Substitutions at a nanobody interface with a Cu(I)-responsive transcriptional regulator

The starting design was a 120-residue nanobody that met its target, a Cu(I)-responsive transcriptional regulator or one domain of it, through all three CDR loops. No binding was measured: every structure was computed, and every outcome was inferred from those structures. Both chains are numbered sequentially, without an antibody numbering scheme.

Target sequence: MNIGQAAKRSGISAKMIRYYEDIGLLPAAKRSDAGYRVYTDADIKTLSFIQHARELGFSSEQMKELLGLWLNSSRQSSEVKQLAEKHIQFLQQKIADMQHMLVILQQSVEQCAGNEQSDCQILKQIEQGVVPEQH

Starting nanobody: QVQLQESGGGSVQAGGSLRLSCVASGSDLNIIATDWYRQAPGKQRELVAGIFISGRTEYGDFVKGRFTISRDNAKNTVYLQMDSLKPEDTAVYYCAAYVVDEFLNLYEYWGHGTQVTVSS

The nanobody's CDR1 and CDR2 lay against a helical stretch of the target bearing K15, R18, Y19 and D22, and reached toward target R37 in a loop. CDR3 spanned target M16, Y19 and Y20, the helical R54 and M63, and the segment from G57 to S60. Each new design was made from, and compared with, the best one so far, called the template.

The first design combined E102L and F103T in CDR3, and predicted binding was reduced. In the template, E102 made a backbone hydrogen bond with target S60, while F103 rested against target G57, S59 and F90. The variant could not be placed reliably, so its contacts are unknown. A small threonine may have been unable to replace the aromatic ring, though the substitutions were not separated.

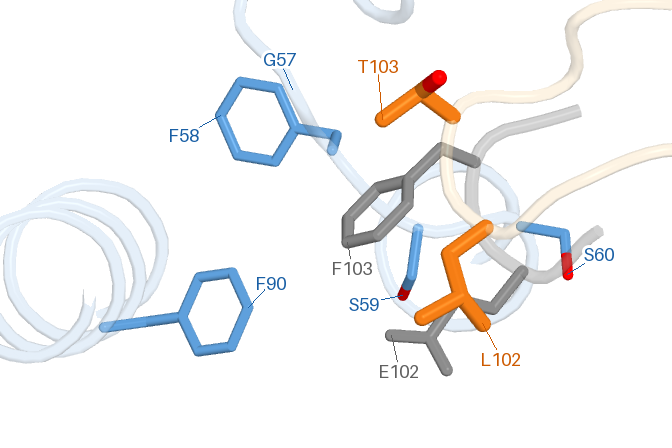
E102L and F103T near target G57, S59, S60 and F90, with old side chains in gray, new ones in orange and target residues in blue. Only one of the repeated predictions is pictured each time, with dashes for its possible hydrogen bonds; the text counts only contacts that most of the models share.

A design carrying D35S, R56G and Y98L was much less likely to bind, by the model. Nanobody D35 had formed a salt bridge with target K15, Y98 had lain against the same lysine, and R56 had stood near target R18 and R37. No dependable pose emerged, but changing these partners of K15 together was a plausible cause.

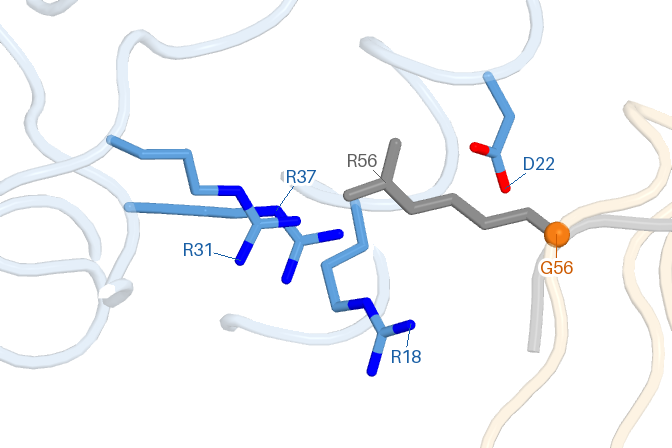
R56G beside target R18, D22, R31 and R37.

Y98K alone, in CDR3, gave a large predicted loss. The model found no convincing arrangement for the complex. A ring able to support target K15 had become another positive side chain, which probably traded packing for repulsion.

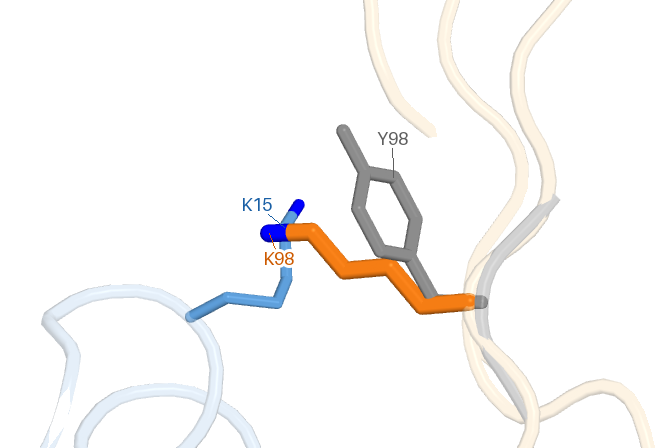
Y98K beside target K15, with the variant laid onto the template's pose.

With R56H and L104A, predicted binding was essentially unchanged. H56 only grazed target R18, D22 and R37. A104 kept its contact with target R54, including the backbone hydrogen bond, but gave up leucine's packing on target Y20, S60 and M63, and nearby CDR3 contacts loosened. Relief of repulsion at position 56 may have offset these losses, and the template was retained.

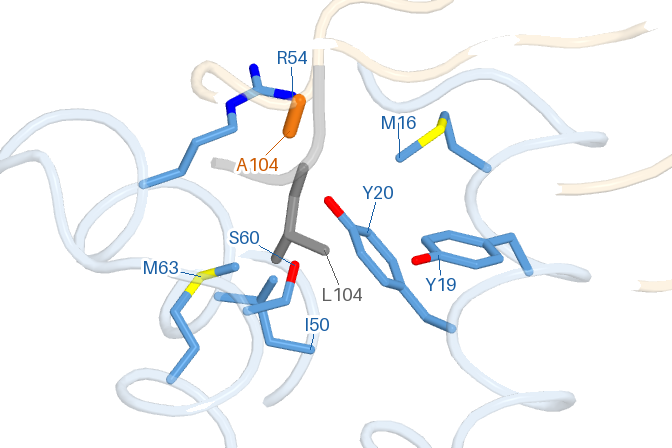
L104A among target Y20, R54, S60 and M63.

Pairing D35W with L104W greatly reduced predicted binding, and the resulting pose was too uncertain to interpret. The first substitution removed the acid facing target K15, and the second put a very bulky ring where leucine had fitted against target Y20 and M63. Lost charge pairing, crowding or both could have been responsible.

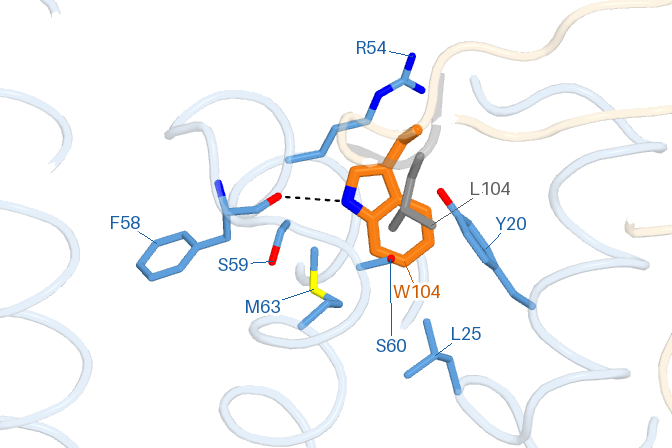
L104W among target Y20, L25, R54 and M63.

R56S, in CDR2, produced a predicted gain. Arginine had held a positive charge close to target R18 and R37, whereas serine hydrogen-bonded to R18. Replacing a likely repulsion with a polar contact appeared to suit this basic patch, and the design became the template.

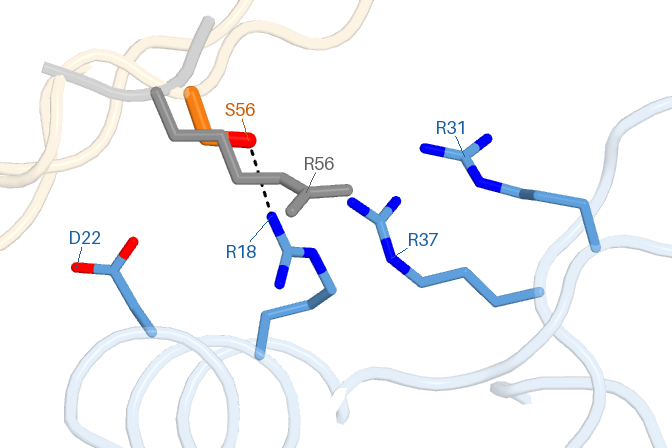
R56S beside target R18, R31 and R37.

The combination of E58D, F103Y and L104F was more likely to bind, by the model. D58 preserved the salt bridges to target R18 and R37, and Y103 lay on target F58 and S59 instead of G57 and S59. F104 kept leucine's contacts and also reached target M16, Y19, I23 and L25. Fuller occupation of this largely hydrophobic pocket was an attractive explanation, although it was not isolated. All three substitutions were carried forward.

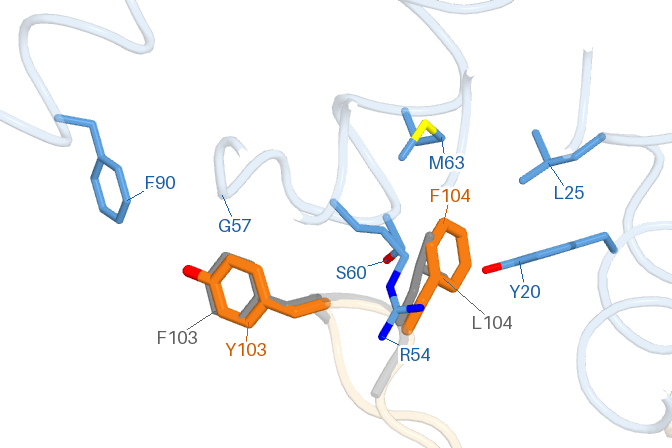
L104F and F103Y near target Y20, L25, R54, M63 and F90.

I31R, F104L and L106D together caused a large predicted loss. Position 31, in CDR1, had no stable target contact before or after. Leucine at 104 surrendered the extra reach of phenylalanine, and D106 kept contact with target M16 but not K15. The hydrogen bond from nanobody S56 to target R18 also disappeared, leaving several possible causes.

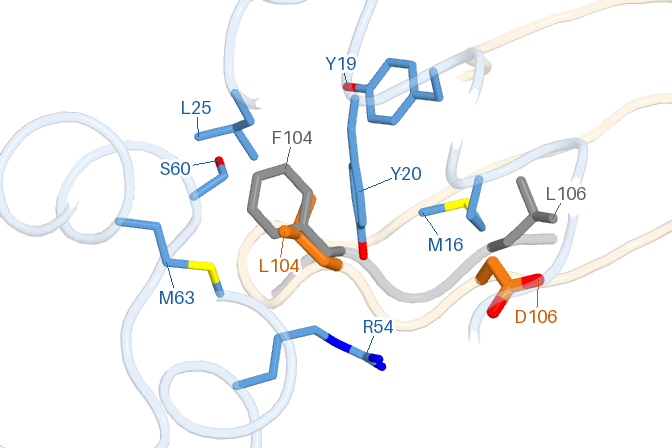
F104L and L106D near target M16, Y19, Y20, L25 and M63.

L106D by itself reduced predicted binding. Leucine had packed against target K15 and M16, while aspartate touched only M16 and formed no salt bridge. The position seemed to favor nonpolar surface, despite the nearby lysine.

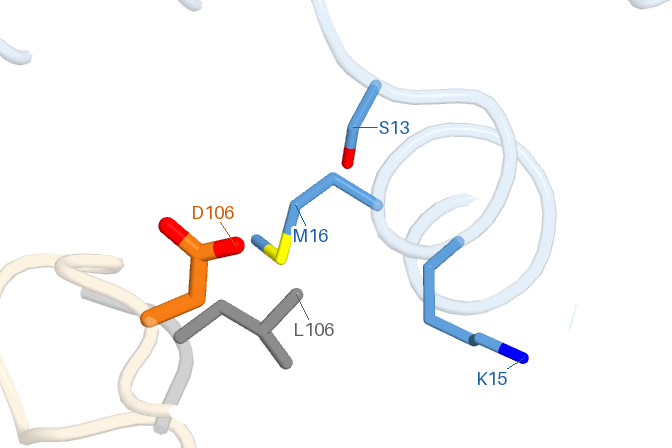
L106D beside target S13, K15 and M16.

When D28T and V99T accompanied L106D, the design was less likely to bind than the template, by the model. Neither position 28 nor 99 engaged the target consistently with either side chain. D106 again lacked the packing on target K15, which may have been enough to explain the result.

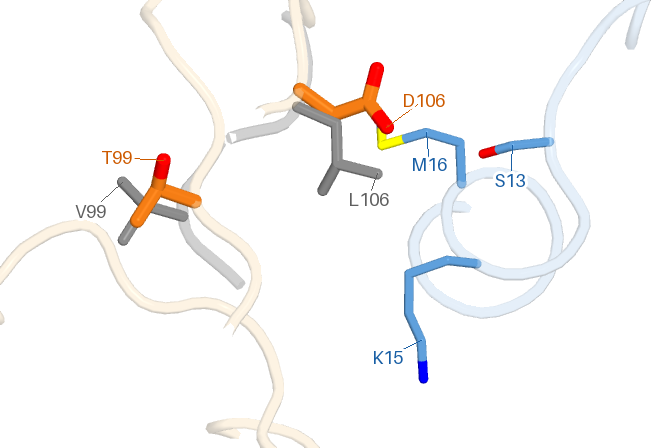
L106D and V99T, with target S13, K15 and M16.

For E102F, the outcome was a predicted loss. Phenylalanine added packing on target S59 and kept the backbone-to-backbone bond with target S60, but another hydrogen bond to S60 was lost, and nanobody F104 no longer reached target I23. The ring may have disturbed the seating of CDR3 by more than its new contact was worth.

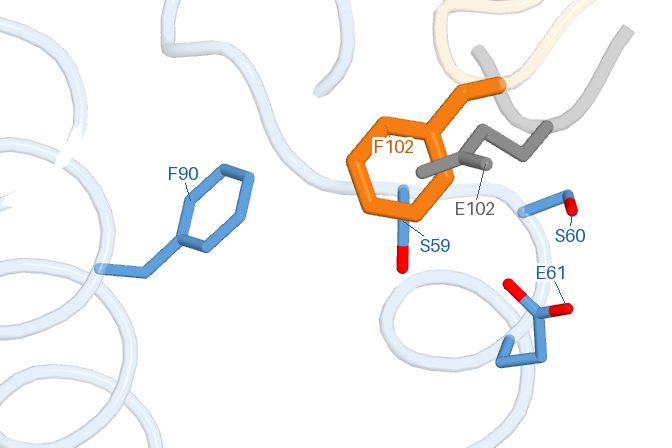
E102F beside target S59, S60, E61 and F90.

Predicted binding fell with D101E and Y103K. D101 had only brushed target S60, and E101 made no lasting contact. K103 retained the backbone hydrogen bond to target R54 but not tyrosine's packing on target F58 and S59. Nanobody E102 also lost its bonds to S60, and F104 its contact with target I23, suggesting that the ring at 103 may have helped position the loop.

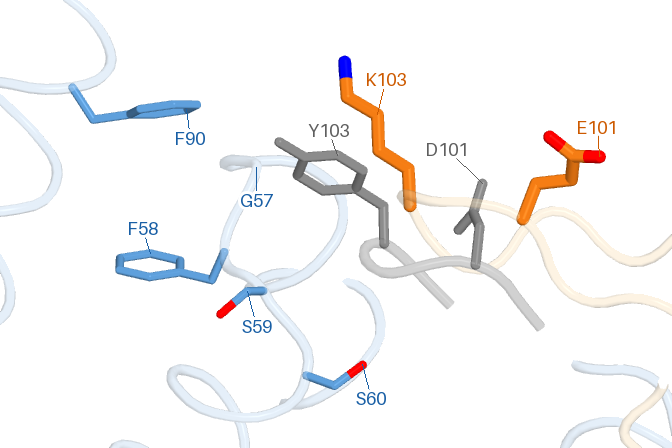
Y103K and D101E near target G57, F58, S59 and S60.

D28T alone made no appreciable difference to predicted binding. Neither side chain at this CDR1 position held a contact with the target, and the template was kept.

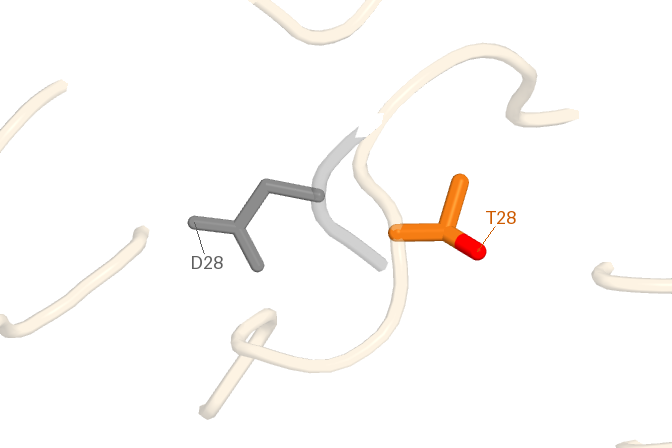
D28T, with no target residue close enough to be drawn.

D58V, in CDR2, made the nanobody much less likely to bind, by the model. Valine could lie against target R18 but could not replace the salt bridges to R18 and R37, and nanobody S56 lost its hydrogen bond to R18. Negative charge at 58 therefore appeared important.

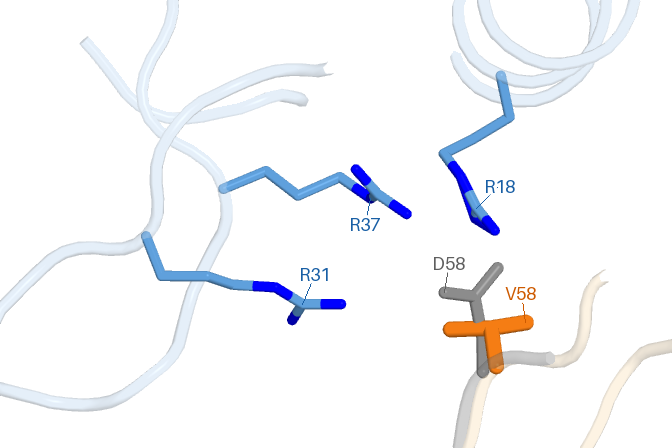
D58V facing target R18, R31 and R37.

A large predicted loss followed I31R, V99T and L106D. Positions 31 and 99 still lacked steady target contacts. D106, in place of leucine's packing, now formed a salt bridge with target K15, as did nanobody E108. However, nanobody D35 lost its own bridge to K15, I32 left target Y19, and E102 lost a bond to target S60. The milder loss in the related design with D28T instead of I31R cast suspicion on the arginine, perhaps acting indirectly through CDR1.

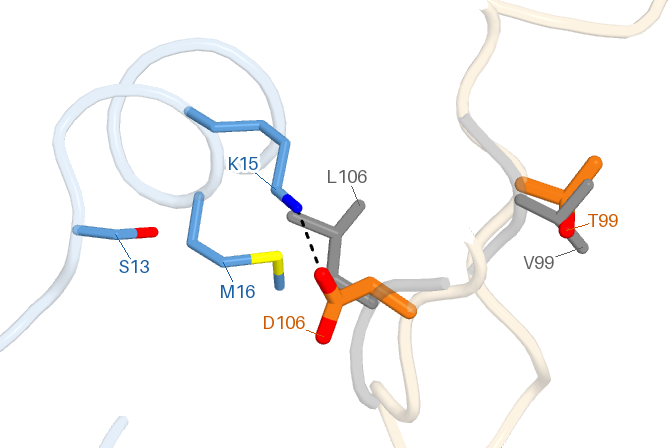
L106D and V99T near target S13, K15 and M16.

I53T with D58E left predicted binding about the same. Nanobody I53 had made marginal contact with target D22, and threonine made none that persisted. E58 kept the salt bridge to target R18 but not R37, suggesting that either acid could serve. Neither substitution was adopted.

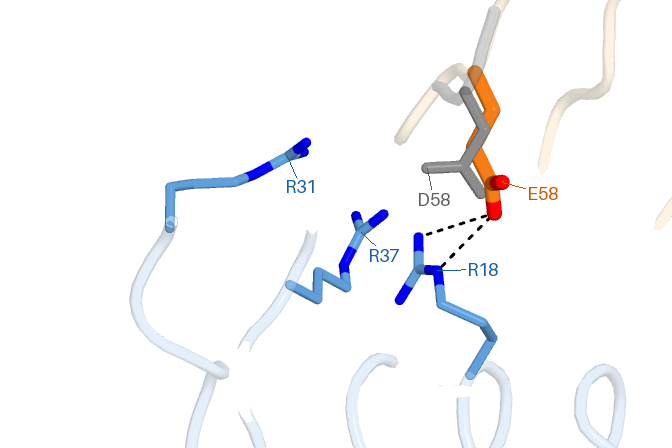
D58E facing target R18, R31 and R37.

S54D and S56E, both in CDR2, improved predicted binding. E56 exchanged serine's hydrogen bond to target R18 for salt bridges with target R31 and R37. D54 gave up hydrogen bonds to target D22 and placed a like charge beside it, an apparent cost. In CDR1, N30 gained a hydrogen bond to target Y19, and I32 and A33 settled against target K15. The new charge pairing and CDR1 contacts may have outweighed the repulsion, and the pair entered the template together.

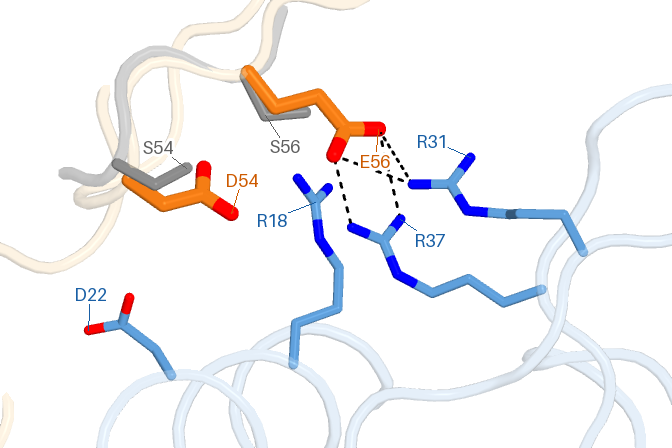
S56E and S54D near target R18, D22, R31 and R37, with the earlier nanobody laid onto the new pose.

With I31R, D54S and L106D, predicted binding was sharply reduced. S54 replaced the like-charge approach to target D22 with a backbone hydrogen bond, D106 touched target M16 as leucine had, and R31 of the nanobody found no stable partner. The pose shifted: nanobody F52 and I53 gained contacts with target D22, and F104 with target S59, but N30 and I32 lost their hold on target Y19 and K15. Disruption of CDR1 was a possible cause, though no single substitution could be blamed.

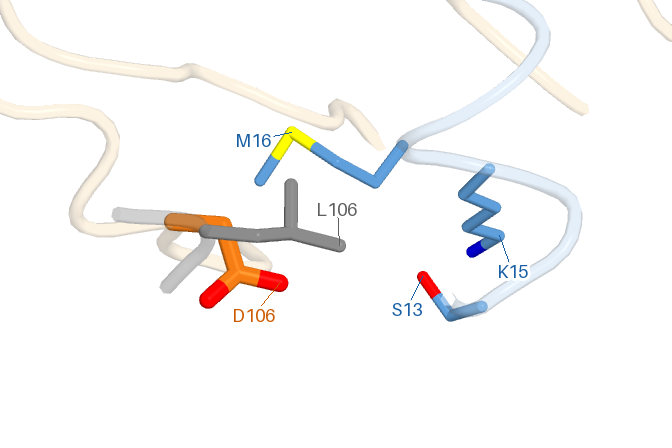
L106D with target S13, K15 and M16.

The best design overall carried S54D, R56E, E58D, F103Y and L104F. By the model it was far more likely to bind than the starting nanobody, although confidence in its interface was only moderate.

Final nanobody: QVQLQESGGGSVQAGGSLRLSCVASGSDLNIIATDWYRQAPGKQRELVAGIFIDGETDYGDFVKGRFTISRDNAKNTVYLQMDSLKPEDTAVYYCAAYVVDEYFNLYEYWGHGTQVTVSS

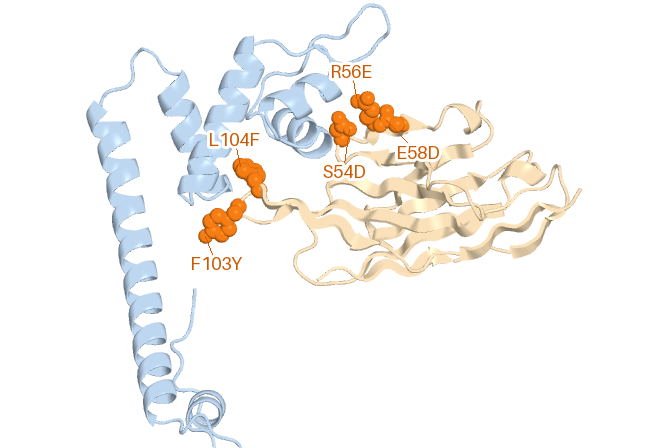
The final complex, with the target in pale blue, the nanobody in pale orange and side chains that differ from the start as orange spheres.

The predictions favored a binder that meets the target's R18, R31 and R37 with acidic side chains, especially at nanobody position 58 and probably at 56. Around target K15 they favored keeping nanobody D35, aromatic Y98 and nonpolar L106. In CDR3, the preferred arrangement had phenylalanine at 104 in the pocket lined by target M16, Y19, Y20, I23, L25 and M63, an aromatic ring at 103, and glutamate at 102, with backbone hydrogen bonds to target R54 and S60. They argued against arginine at 56, valine at 58, lysine at 98, phenylalanine at 102 and aspartate at 106. Arginine at 31 and tryptophan at 35 or 104 appeared only in combinations with large predicted losses, so their individual costs remained uncertain.